# Fitting a minibinder to ribosomal protein eL30

This site on eukaryotic large ribosomal subunit protein eL30 poses a problem of mixed chemistry. A loop carries two tyrosines between a lysine and an arginine, beside a helix with both polar and nonpolar side chains. A binder, here a helical one of 94 residues, must pay for the water it displaces from this surface.

Target sequence: MVAAKKTKKSLESINSRLQLVMKSGKYVLGYKQTLKMIRQGKAKLVILANNCPALRKSEIEYYAMLAKTGVHHYSGNNIELGTVCGKYYRVCTLAIIDPGDSDIIRSMPEQTGEK

Starting binder: GESDEAFLDEMEARRQEEGNQAFAEMMLELVERFPELPPEYARVFRRMERRGPGEPPTLAESERFNAALDRMLEELERNGQEEFARRFRDRIDQ

The predicted pose of the binder on its target:
Amino acid sequence: MVAAKKTKKSLESINSRLQLVMKSGKYVLGYKQTLKMIRQGKAKLVILANNCPALRKSEIEYYAMLAKTGVHHYSGNNIELGTVCGKYYRVCTLAIIDPGDSDIIRSMPEQTGEK
Amino acid sequence: GESDEAFLDEMEARRQEEGNQAFAEMMLELVERFPELPPEYARVFRRMERRGPGEPPTLAESERFNAALDRMLEELERNGQEEFARRFRDRIDQ
């Protein structure tokens, strides 16, 4: 494989890891479903678009903290996040239930709302 | 009204379970539901419908789709459908 060598785990984009979740794992998209999965203890990781409204973000972070669920702040907006998820529609918030074949959860530095 | 809420509920359910193609189909039904909408909005949504479930969009395609969606909602607002447009945005901006 002609890898640009900077594509090792630390350089693999979260995009490709997330795309693998979409193909092989289980997830929910949208604020209501994401919050529901956090509160039921089913969410393994939550991803928020960079234009997630502040109130919504604070609420998700609060419940994720209580459930000990990691939160990743995606660098792109809700159109970009939707596109990475293979969707035309915008995705502001999503929860990963089962990462499937993806190492997205293991590959996360300690970057969640734990700060 | 009641039929508006039923449409939005169906849209959200189909989007959750069936993805892009179902969403595109619902957007085409929306264009038919409001005949005052310019038919050009259907062109963008029809393109998405024809790509099928296994072909993800590029970012440019997503941007074009969402721009068309926003313009359609603005047109609905200009044509006296402000409440429907507001509830629609509530559903899609999750």
């Amino acid at each position: 494989m002609v890898a640009a060598k900077k594509t090792k785990k630390s350089l693999e984009s979260i995009n490709s890891r997330l795309q693998l979740v979409m193909k092989s794992g289980k997830y929910v998209l949208g604020y209501k479903q994401t919050l529901k999965m956090i509160r039921q203890g089913k969410a393994k990781l939550v991803i928020l678009a960079n234009n997630c409204p502040a109130l919504r973000k604070s609420e998700i972070e609060y419940y994720a903290m209580l459930a000990k669920t990691g939160v990743h702040h995606y660098s792109g907006n809700n159109i970009e996040l939707g596109t990475v998820c293979g969707k035309y529609y915008r995705v502001c918030t999503l929860a990963i239930i089962d990462p499937g074949d993806s190492d997205i959860i293991r590959s996360m530095p300690e970057q969640t709302g734990e700060k | 009204g009641e039929s508006d809420e039923a449409f939005l509920d169906e849209m959200e359910a189909r989007r959750q379970e069936e993805g892009n193609q179902a969403f595109a189909e619902m957007m085409l039904e929306l264009v038919e539901r409001f005949p005052e909408l310019p038919p050009e909005y259907a062109r963008v949504f029809r393109r998405m419908e024809r790509r099928g479930p296994g072909e993800p969009p590029t970012l440019a395609e997503s941007e074009r789709f969402n721009a068309a969606l926003d313009r359609m909602l603005e047109e609905l607002e200009r044509n006296g459908q402000e409440e429907f447009a507001r509830r629609f945005r509530d559903r899609i901006d999750q």

All structures are computed, and every verdict on binding is a prediction from the modelled interface, not a measurement. Each variant makes substitutions in the parent, the best binder so far.

## The tyrosine loop and its rim

Variant 1 combines T58V and F65L. Binder Thr58 grazes target Thr83, and Phe65 rests against target Tyr88. The pair seems not to matter for predicted binding, so the parent stays. Val58 remains marginal and Leu65 still meets the tyrosine, suggesting that this contact does not require an aromatic ring.

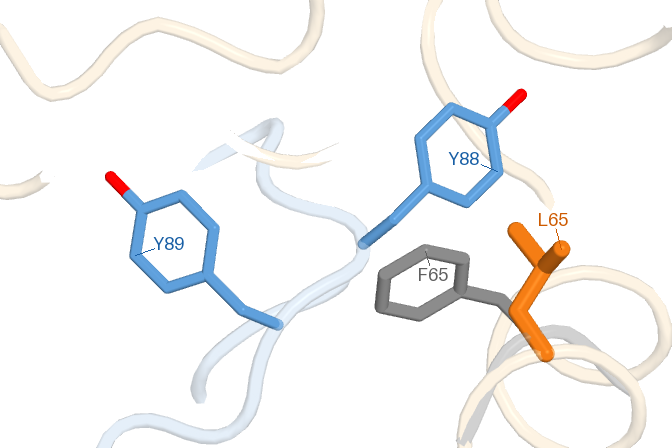
F65L beside target Tyr88 and Tyr89, with the old side chain gray, the new one orange and target residues blue. Here and below, any dashes link polar atoms that lie close in one sampled model; the discussion ignores those that don't recur across predictions.

Variant 2 carries E18G and P56R. Glu18, in binder helix 1, has no steady partner, and Pro56, in a binder loop, brushes target Gly86. Here is what the pair does: it raises predicted affinity, and this variant becomes the parent. Arg56 reaches target Gln19, while Gly18 skims target Lys87 and Tyr89. Binder Gln16 and Phe65 also gain contact with target Leu29 and Tyr89, respectively. The benefit may come from this wider resettling, and neither substitution can claim it alone.

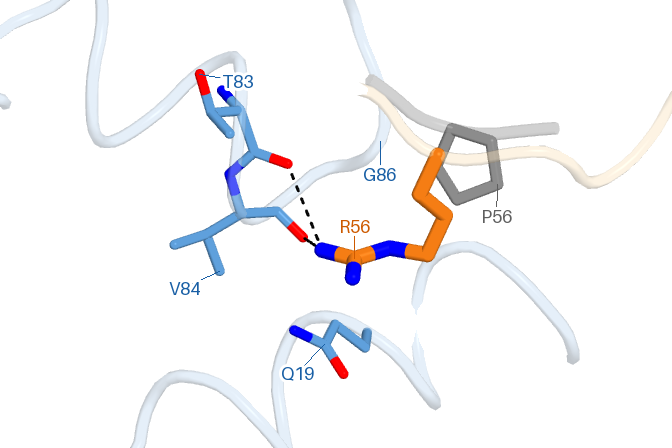
P56R with target Gln19, Thr83, Val84 and Gly86.

Variant 3 pairs R15N with N20D. Binder Arg15 lies against target Tyr89 and hydrogen-bonds to it through its own backbone. Asn20, in helix 2, bonds to the target backbone at Gly86 and Tyr88. Relative to the parent, modelled binding deteriorates. Asn15 makes only glancing contacts, and Asp20 loses the Gly86 bond. Both may cost something, since asparagine lacks arginine's reach and aspartate cannot donate a hydrogen bond as an amide does.

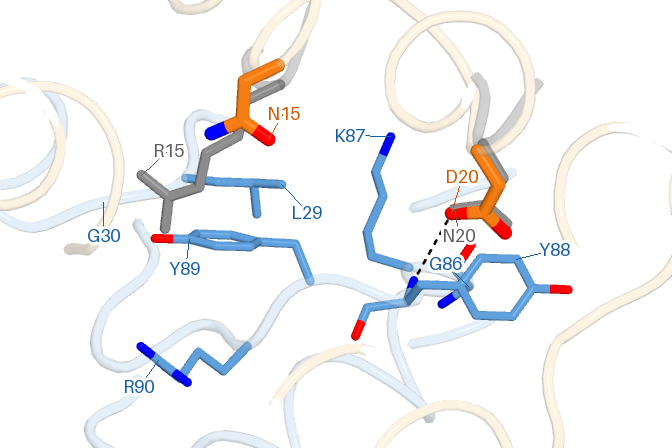
R15N and N20D with target Leu29 and the loop from Gly86 to Arg90.

Variant 4 introduces R51K and F65V. Binder loop residue Arg51 hydrogen-bonds to target Tyr88, and Phe65 touches both target tyrosines. These substitutions appear to make no difference to computed binding and are not kept. Lys51 leans on Tyr88 without the bond, and Val65 meets Tyr88 alone, so neither lost contact looks essential.

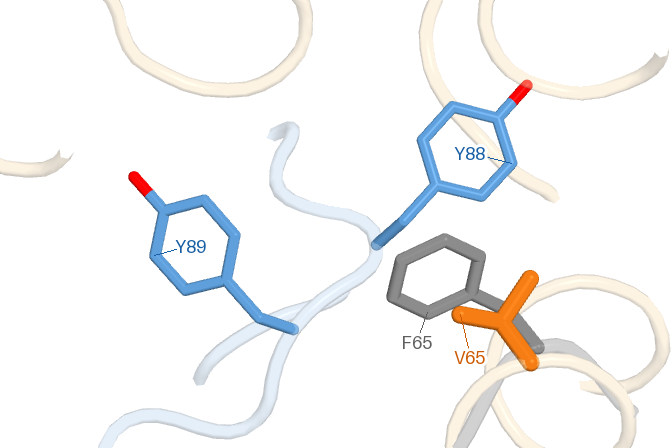
F65V next to target Tyr88 and Tyr89.

Variant 5 places L59S and F65L in binder helix 4, where Leu59 lies against target Glu80 and Phe65 spans the tyrosines. The effect is a sharp drop in predicted affinity. Ser59 only brushes target Thr83, and Leu65 gives up target Tyr89. Since smaller residues at 65 are tolerated in earlier variants, the likelier cause is the loss of leucine's nonpolar bulk at 59.

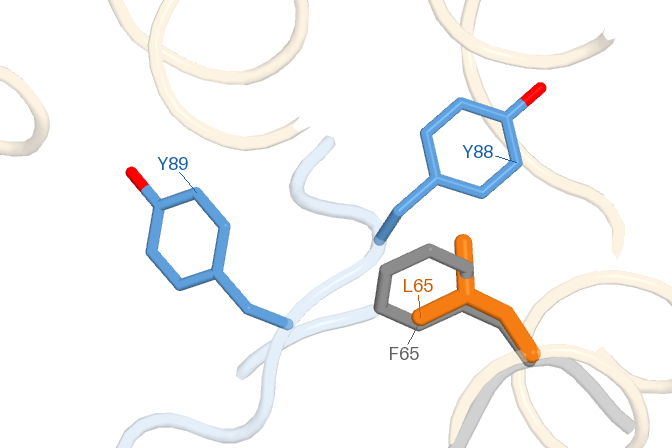
F65L with target Tyr88 and Tyr89.

Variant 6 makes N20F and N66L. Both binder asparagines hydrogen-bond to the backbone of the target loop, and Asn66, in helix 4, also bonds to the side chain of target Arg90. Against the parent, modelled binding deteriorates severely. Phe20 and Leu66 both contact the loop but form none of these bonds, and binder Arg51 loses its bond to target Tyr88. Covering polar backbone groups without supplying partners is probably costly.

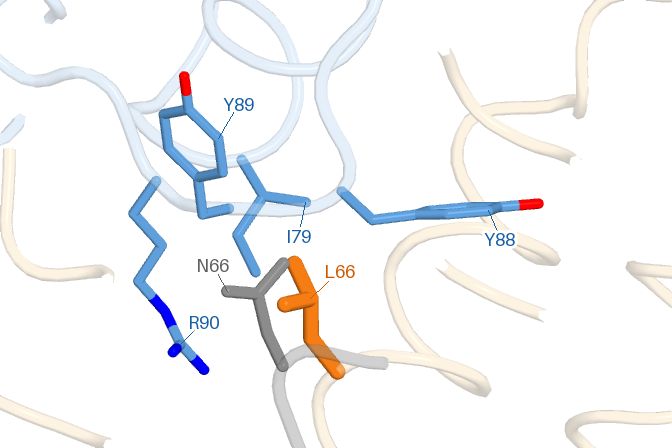
N66L among target Ile79, Tyr88, Tyr89 and Arg90.

Variant 7 carries R15M and M48V. Binder Arg15 rests on target Tyr89, and Met48, in helix 3, on target Tyr88. The pair seems to help predicted binding, and both substitutions pass into the new parent. Met15 and Val48 preserve the old contacts, including the backbone hydrogen bond from position 15, so the contacts do not explain the gain. Removing a positive charge near a basic loop is one possibility.

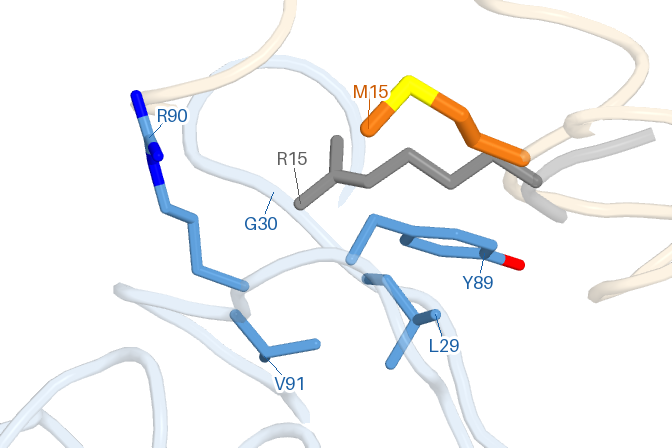
R15M with target Leu29, Gly30, Tyr89 and Arg90.

## The flanks at target Arg90, Leu29 and Thr83

Variant 8 combines E63K and I92L. Binder Glu63 grazes target Ile79, and Ile92, in helix 5, grazes target Arg90. Here the pair leaves computed affinity about unchanged, and the parent stays. Leu92 settles against Arg90 while Lys63 remains peripheral, which may be why a charge reversal is tolerated.

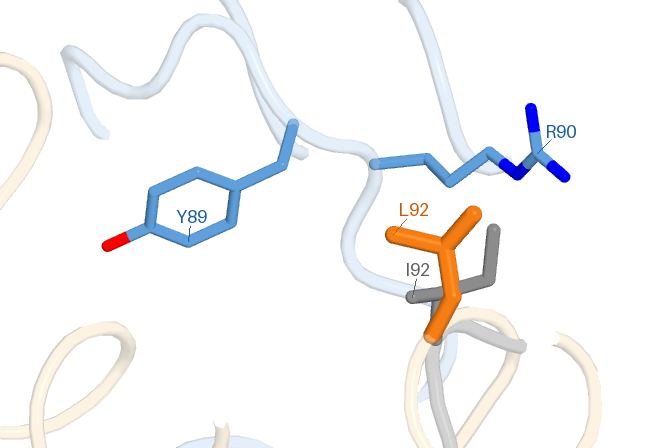
I92L beside target Tyr89 and Arg90.

Variant 9 joins E12L to F65L. Binder Glu12 lightly touches target Lys32, and Phe65 meets both tyrosines. Relative to the parent, predicted binding weakens. Leu12 finds no steady partner and Leu65 loses target Tyr89, as does the backbone bond from binder Met15. Helix 1 may shift without Glu12's attraction to the lysine, though a contribution from Leu65 cannot be excluded.

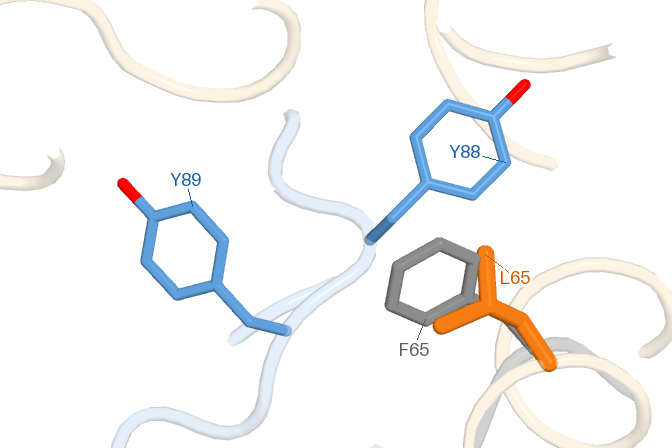
F65L near target Tyr88 and Tyr89.

Variant 10 makes Q16D and E61V. Binder Gln16 lies against target Leu29 and hydrogen-bonds to its backbone, while Glu61 skims target Tyr88. The change seems to hurt modelled binding. Val61 gains contact with the tyrosine, but Asp16 leaves Leu29 and merely brushes target Gln33. Aspartate probably lacks both the length and the donor group to engage that strand.

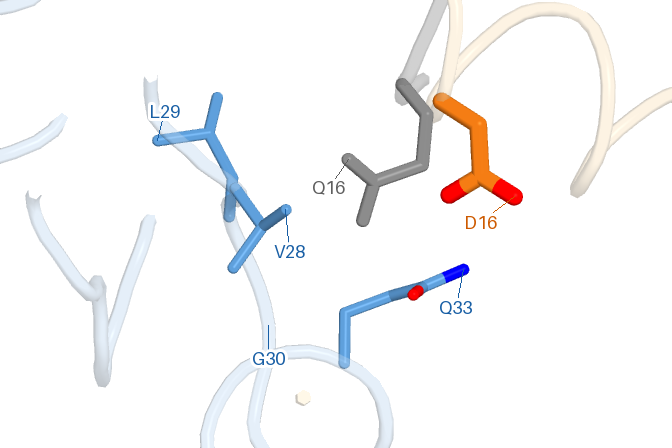
Q16D with target Val28, Leu29, Gly30 and Gln33.

Variant 11 pairs S62D with I92M. Ser62, in binder helix 4, hydrogen-bonds to target Thr83, and Ile92 just reaches target Arg90. Together the substitutions greatly lower predicted affinity. Asp62 still bonds to Thr83 and also presses on target Ile79 and Tyr88, while Met92 stays marginal and binder Asp93 loses its salt bridge to Arg90. The cost of burying a carboxylate plausibly outweighs the added contacts.

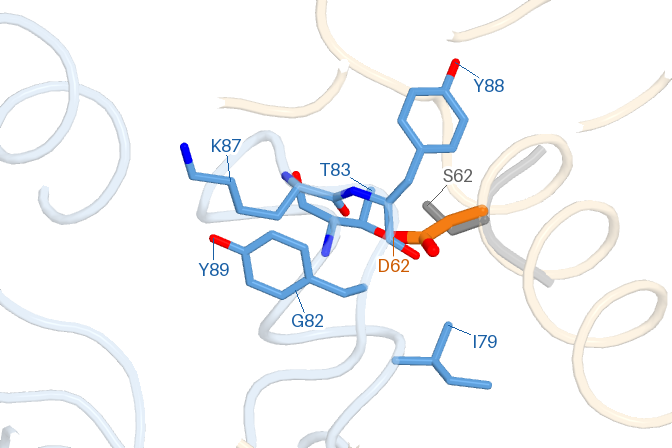
S62D among target Ile79, Thr83, Lys87 and Tyr88.

Variant 12 carries D70S and I92V. Asp70, in binder helix 4, forms a salt bridge with target Arg90, which Ile92 grazes. Compared with the parent, computed binding deteriorates. Ser70 and Val92 hardly reach the arginine, and binder Asn66 no longer hydrogen-bonds to it. The acid probably both offsets the arginine's charge and holds it in position.

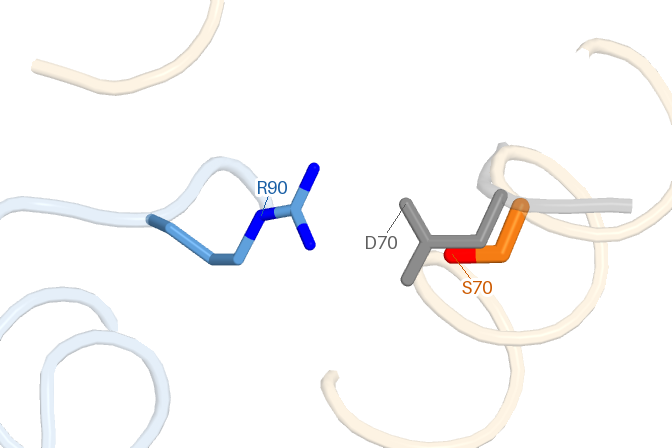
D70S beside target Arg90.

## Across the tyrosine loop and its neighbouring helix

Variant 13 restores two starting residues through M15R and R56P. Binder Met15 contacts target Tyr89, while binder Arg56 touches target Gln19 and bonds to the backbone of target Val84. The reversal seems to hurt predicted binding. Arg15 still touches the tyrosine but lacks the backbone hydrogen bond, and Pro56 meets only target Gly86. The lost bonds or the returning charge at 15 could be responsible.

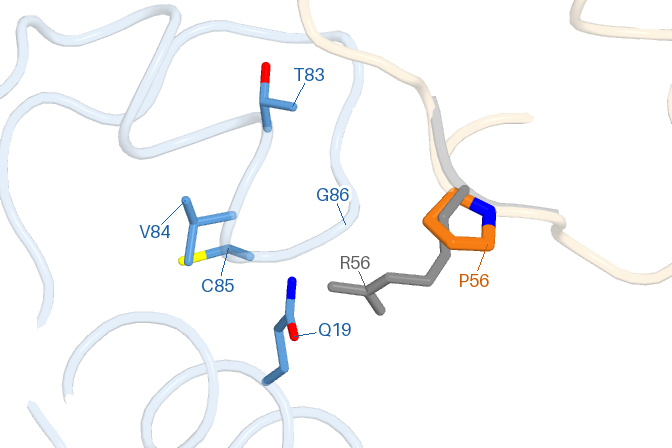
R56P with target Gln19, Val84 and Gly86.

Variant 14 introduces L59Q and N66Y. Binder Leu59 rests on target Glu80, while Asn66 touches target Ile79 and bonds to target Arg90 and the Tyr88 backbone. The pair lowers modelled affinity steeply. Gln59 keeps the Glu80 contact and adds a bond to target Thr83, but Tyr66 lies against target Tyr89 and Arg90 with neither of asparagine's bonds. The ring probably suits this polar spot poorly, though losing leucine may also count.

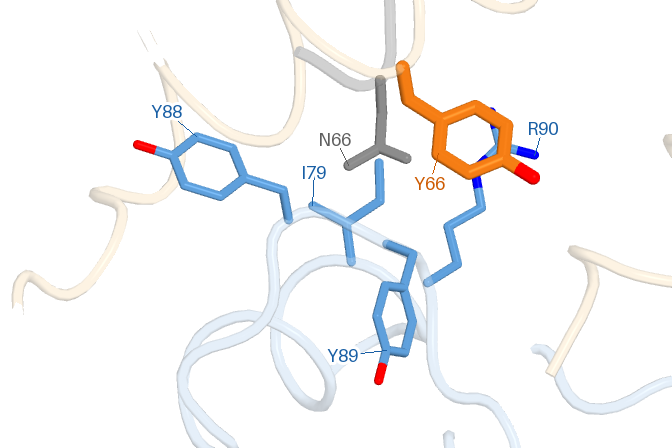
N66Y among target Ile79, Tyr88, Tyr89 and Arg90.

Variant 15 combines F23I and R56P. Phe23, in binder helix 2, lies against target Tyr89, and binder Arg56 spans target Gln19 and Val84. Predicted binding persists essentially unchanged, and the parent is retained. Ile23 keeps the tyrosine contact, while Pro56 only skims target Gly86. Unless Ile23 compensates, the arginine is dispensable, which points to position 15 as the likelier source of the loss in variant 13.

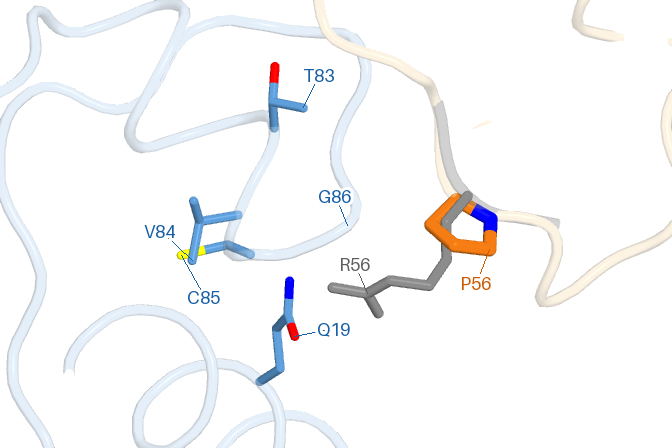
R56P near target Gln19 and the stretch from Thr83 to Gly86.

Variant 16 makes E61V and S62T. Binder Glu61 brushes target Tyr88, and Ser62 bonds to target Thr83. These substitutions appear to harm computed binding. Thr62 keeps the bond and both new side chains meet Tyr88, but binder Pro57 loses contact with Thr83. Two adjacent branched residues may crowd the interface or strain helix 4.

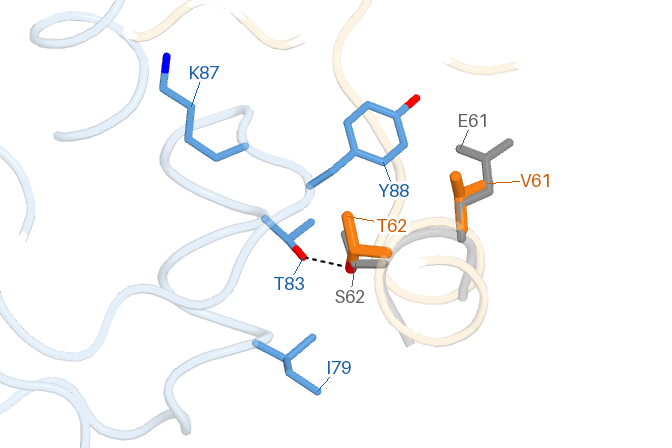
E61V and S62T with target Ile79, Thr83, Lys87 and Tyr88.

Variant 17 pairs N20W with V48Y. Binder Asn20 bonds to the target backbone at Gly86 and Tyr88, and Val48 touches that same tyrosine. The result is much lower predicted affinity. Both new rings contact Tyr88, but Trp20 makes neither backbone bond. As in variant 6, aromatic surface seems a poor replacement for the amide, and crowding by Tyr48 may add to the cost.

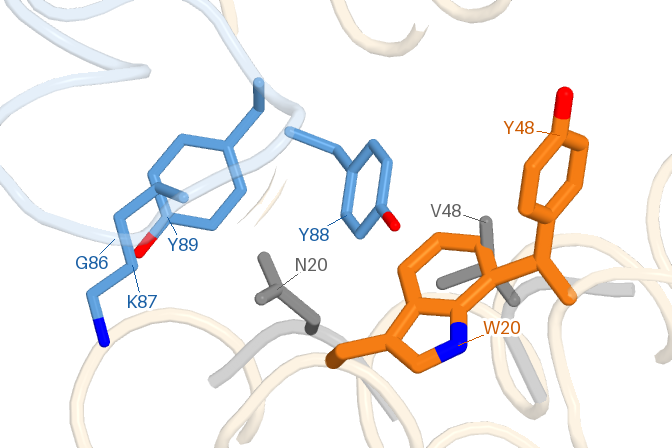
N20W and V48Y with target Gly86, Lys87, Tyr88 and Tyr89.

Variant 18 carries F65Y and N66H. Binder Phe65 touches both tyrosines, and Asn66 bonds to target Arg90 and the Tyr88 backbone. Relative to the parent, modelled binding deteriorates sharply. His66 retains both bonds, yet Tyr65 loses target Tyr89, and binder Met15 and Gln16 lose their hydrogen bonds to the target. The larger side chains may prop the binder away from the surface that helix 1 meets.

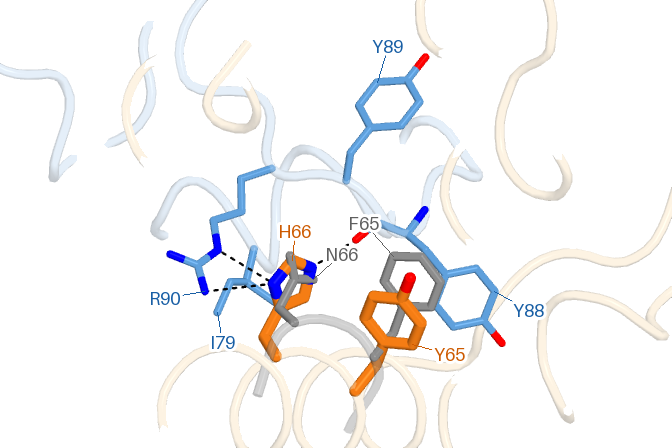
F65Y and N66H among target Ile79, Tyr88, Tyr89 and Arg90.

Variant 19 combines Q16S and D70Y. Binder Gln16 bonds to the backbone of target Leu29, and Asp70 pairs with target Arg90. The change seems to hurt predicted binding badly. Ser16 has no steady contact, and Tyr70 lies against the arginine without balancing its charge. Giving up two separate polar anchors probably accounts for the size of the loss.

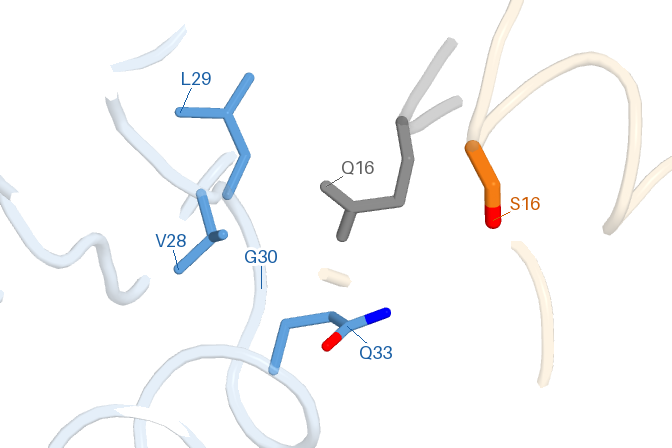
Q16S with target Val28, Leu29, Gly30 and Gln33.

## The whole interface

The best design is variant 7, which carries R15M, E18G, M48V and P56R. Its modelled interface is confident, and it is predicted to bind far better than the starting binder.

Final binder: GESDEAFLDEMEARMQEGGNQAFAEMMLELVERFPELPPEYARVFRRVERRGPGERPTLAESERFNAALDRMLEELERNGQEEFARRFRDRIDQ

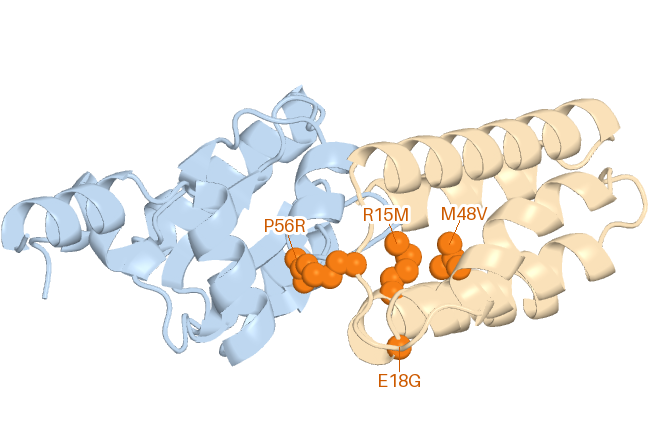
The final complex, with the target pale blue, the binder pale orange and side chains that differ from the start as orange spheres.

The predictions favor a binder that surrounds target Tyr88 and Tyr89 with nonpolar side chains while satisfying the backbone of their loop. Asparagines at binder positions 20 and 66 supply hydrogen bonds, and Met15, Phe23, Val48, Pro57 and Phe65 supply the cover. Aliphatic replacements at 23 and 65 are tolerated in some combinations.

On the flanks, the models prefer Gln16 for the backbone of target Leu29, a small, neutral Ser62 for target Thr83, and nonpolar Leu59 against target Glu80. Binder Asp70 and Asp93 balance the charge of target Arg90. Binder positions 51, 56, 58 and 63 look more forgiving.

The predictions argue against bulky replacements for either asparagine, an acid at 16, 20 or 62, a polar residue at 59, and removal of the acid at 70. Because every variant changes two residues, these preferences are inferences, but added contact repeatedly fails to make up for the loss of a well-placed polar partner.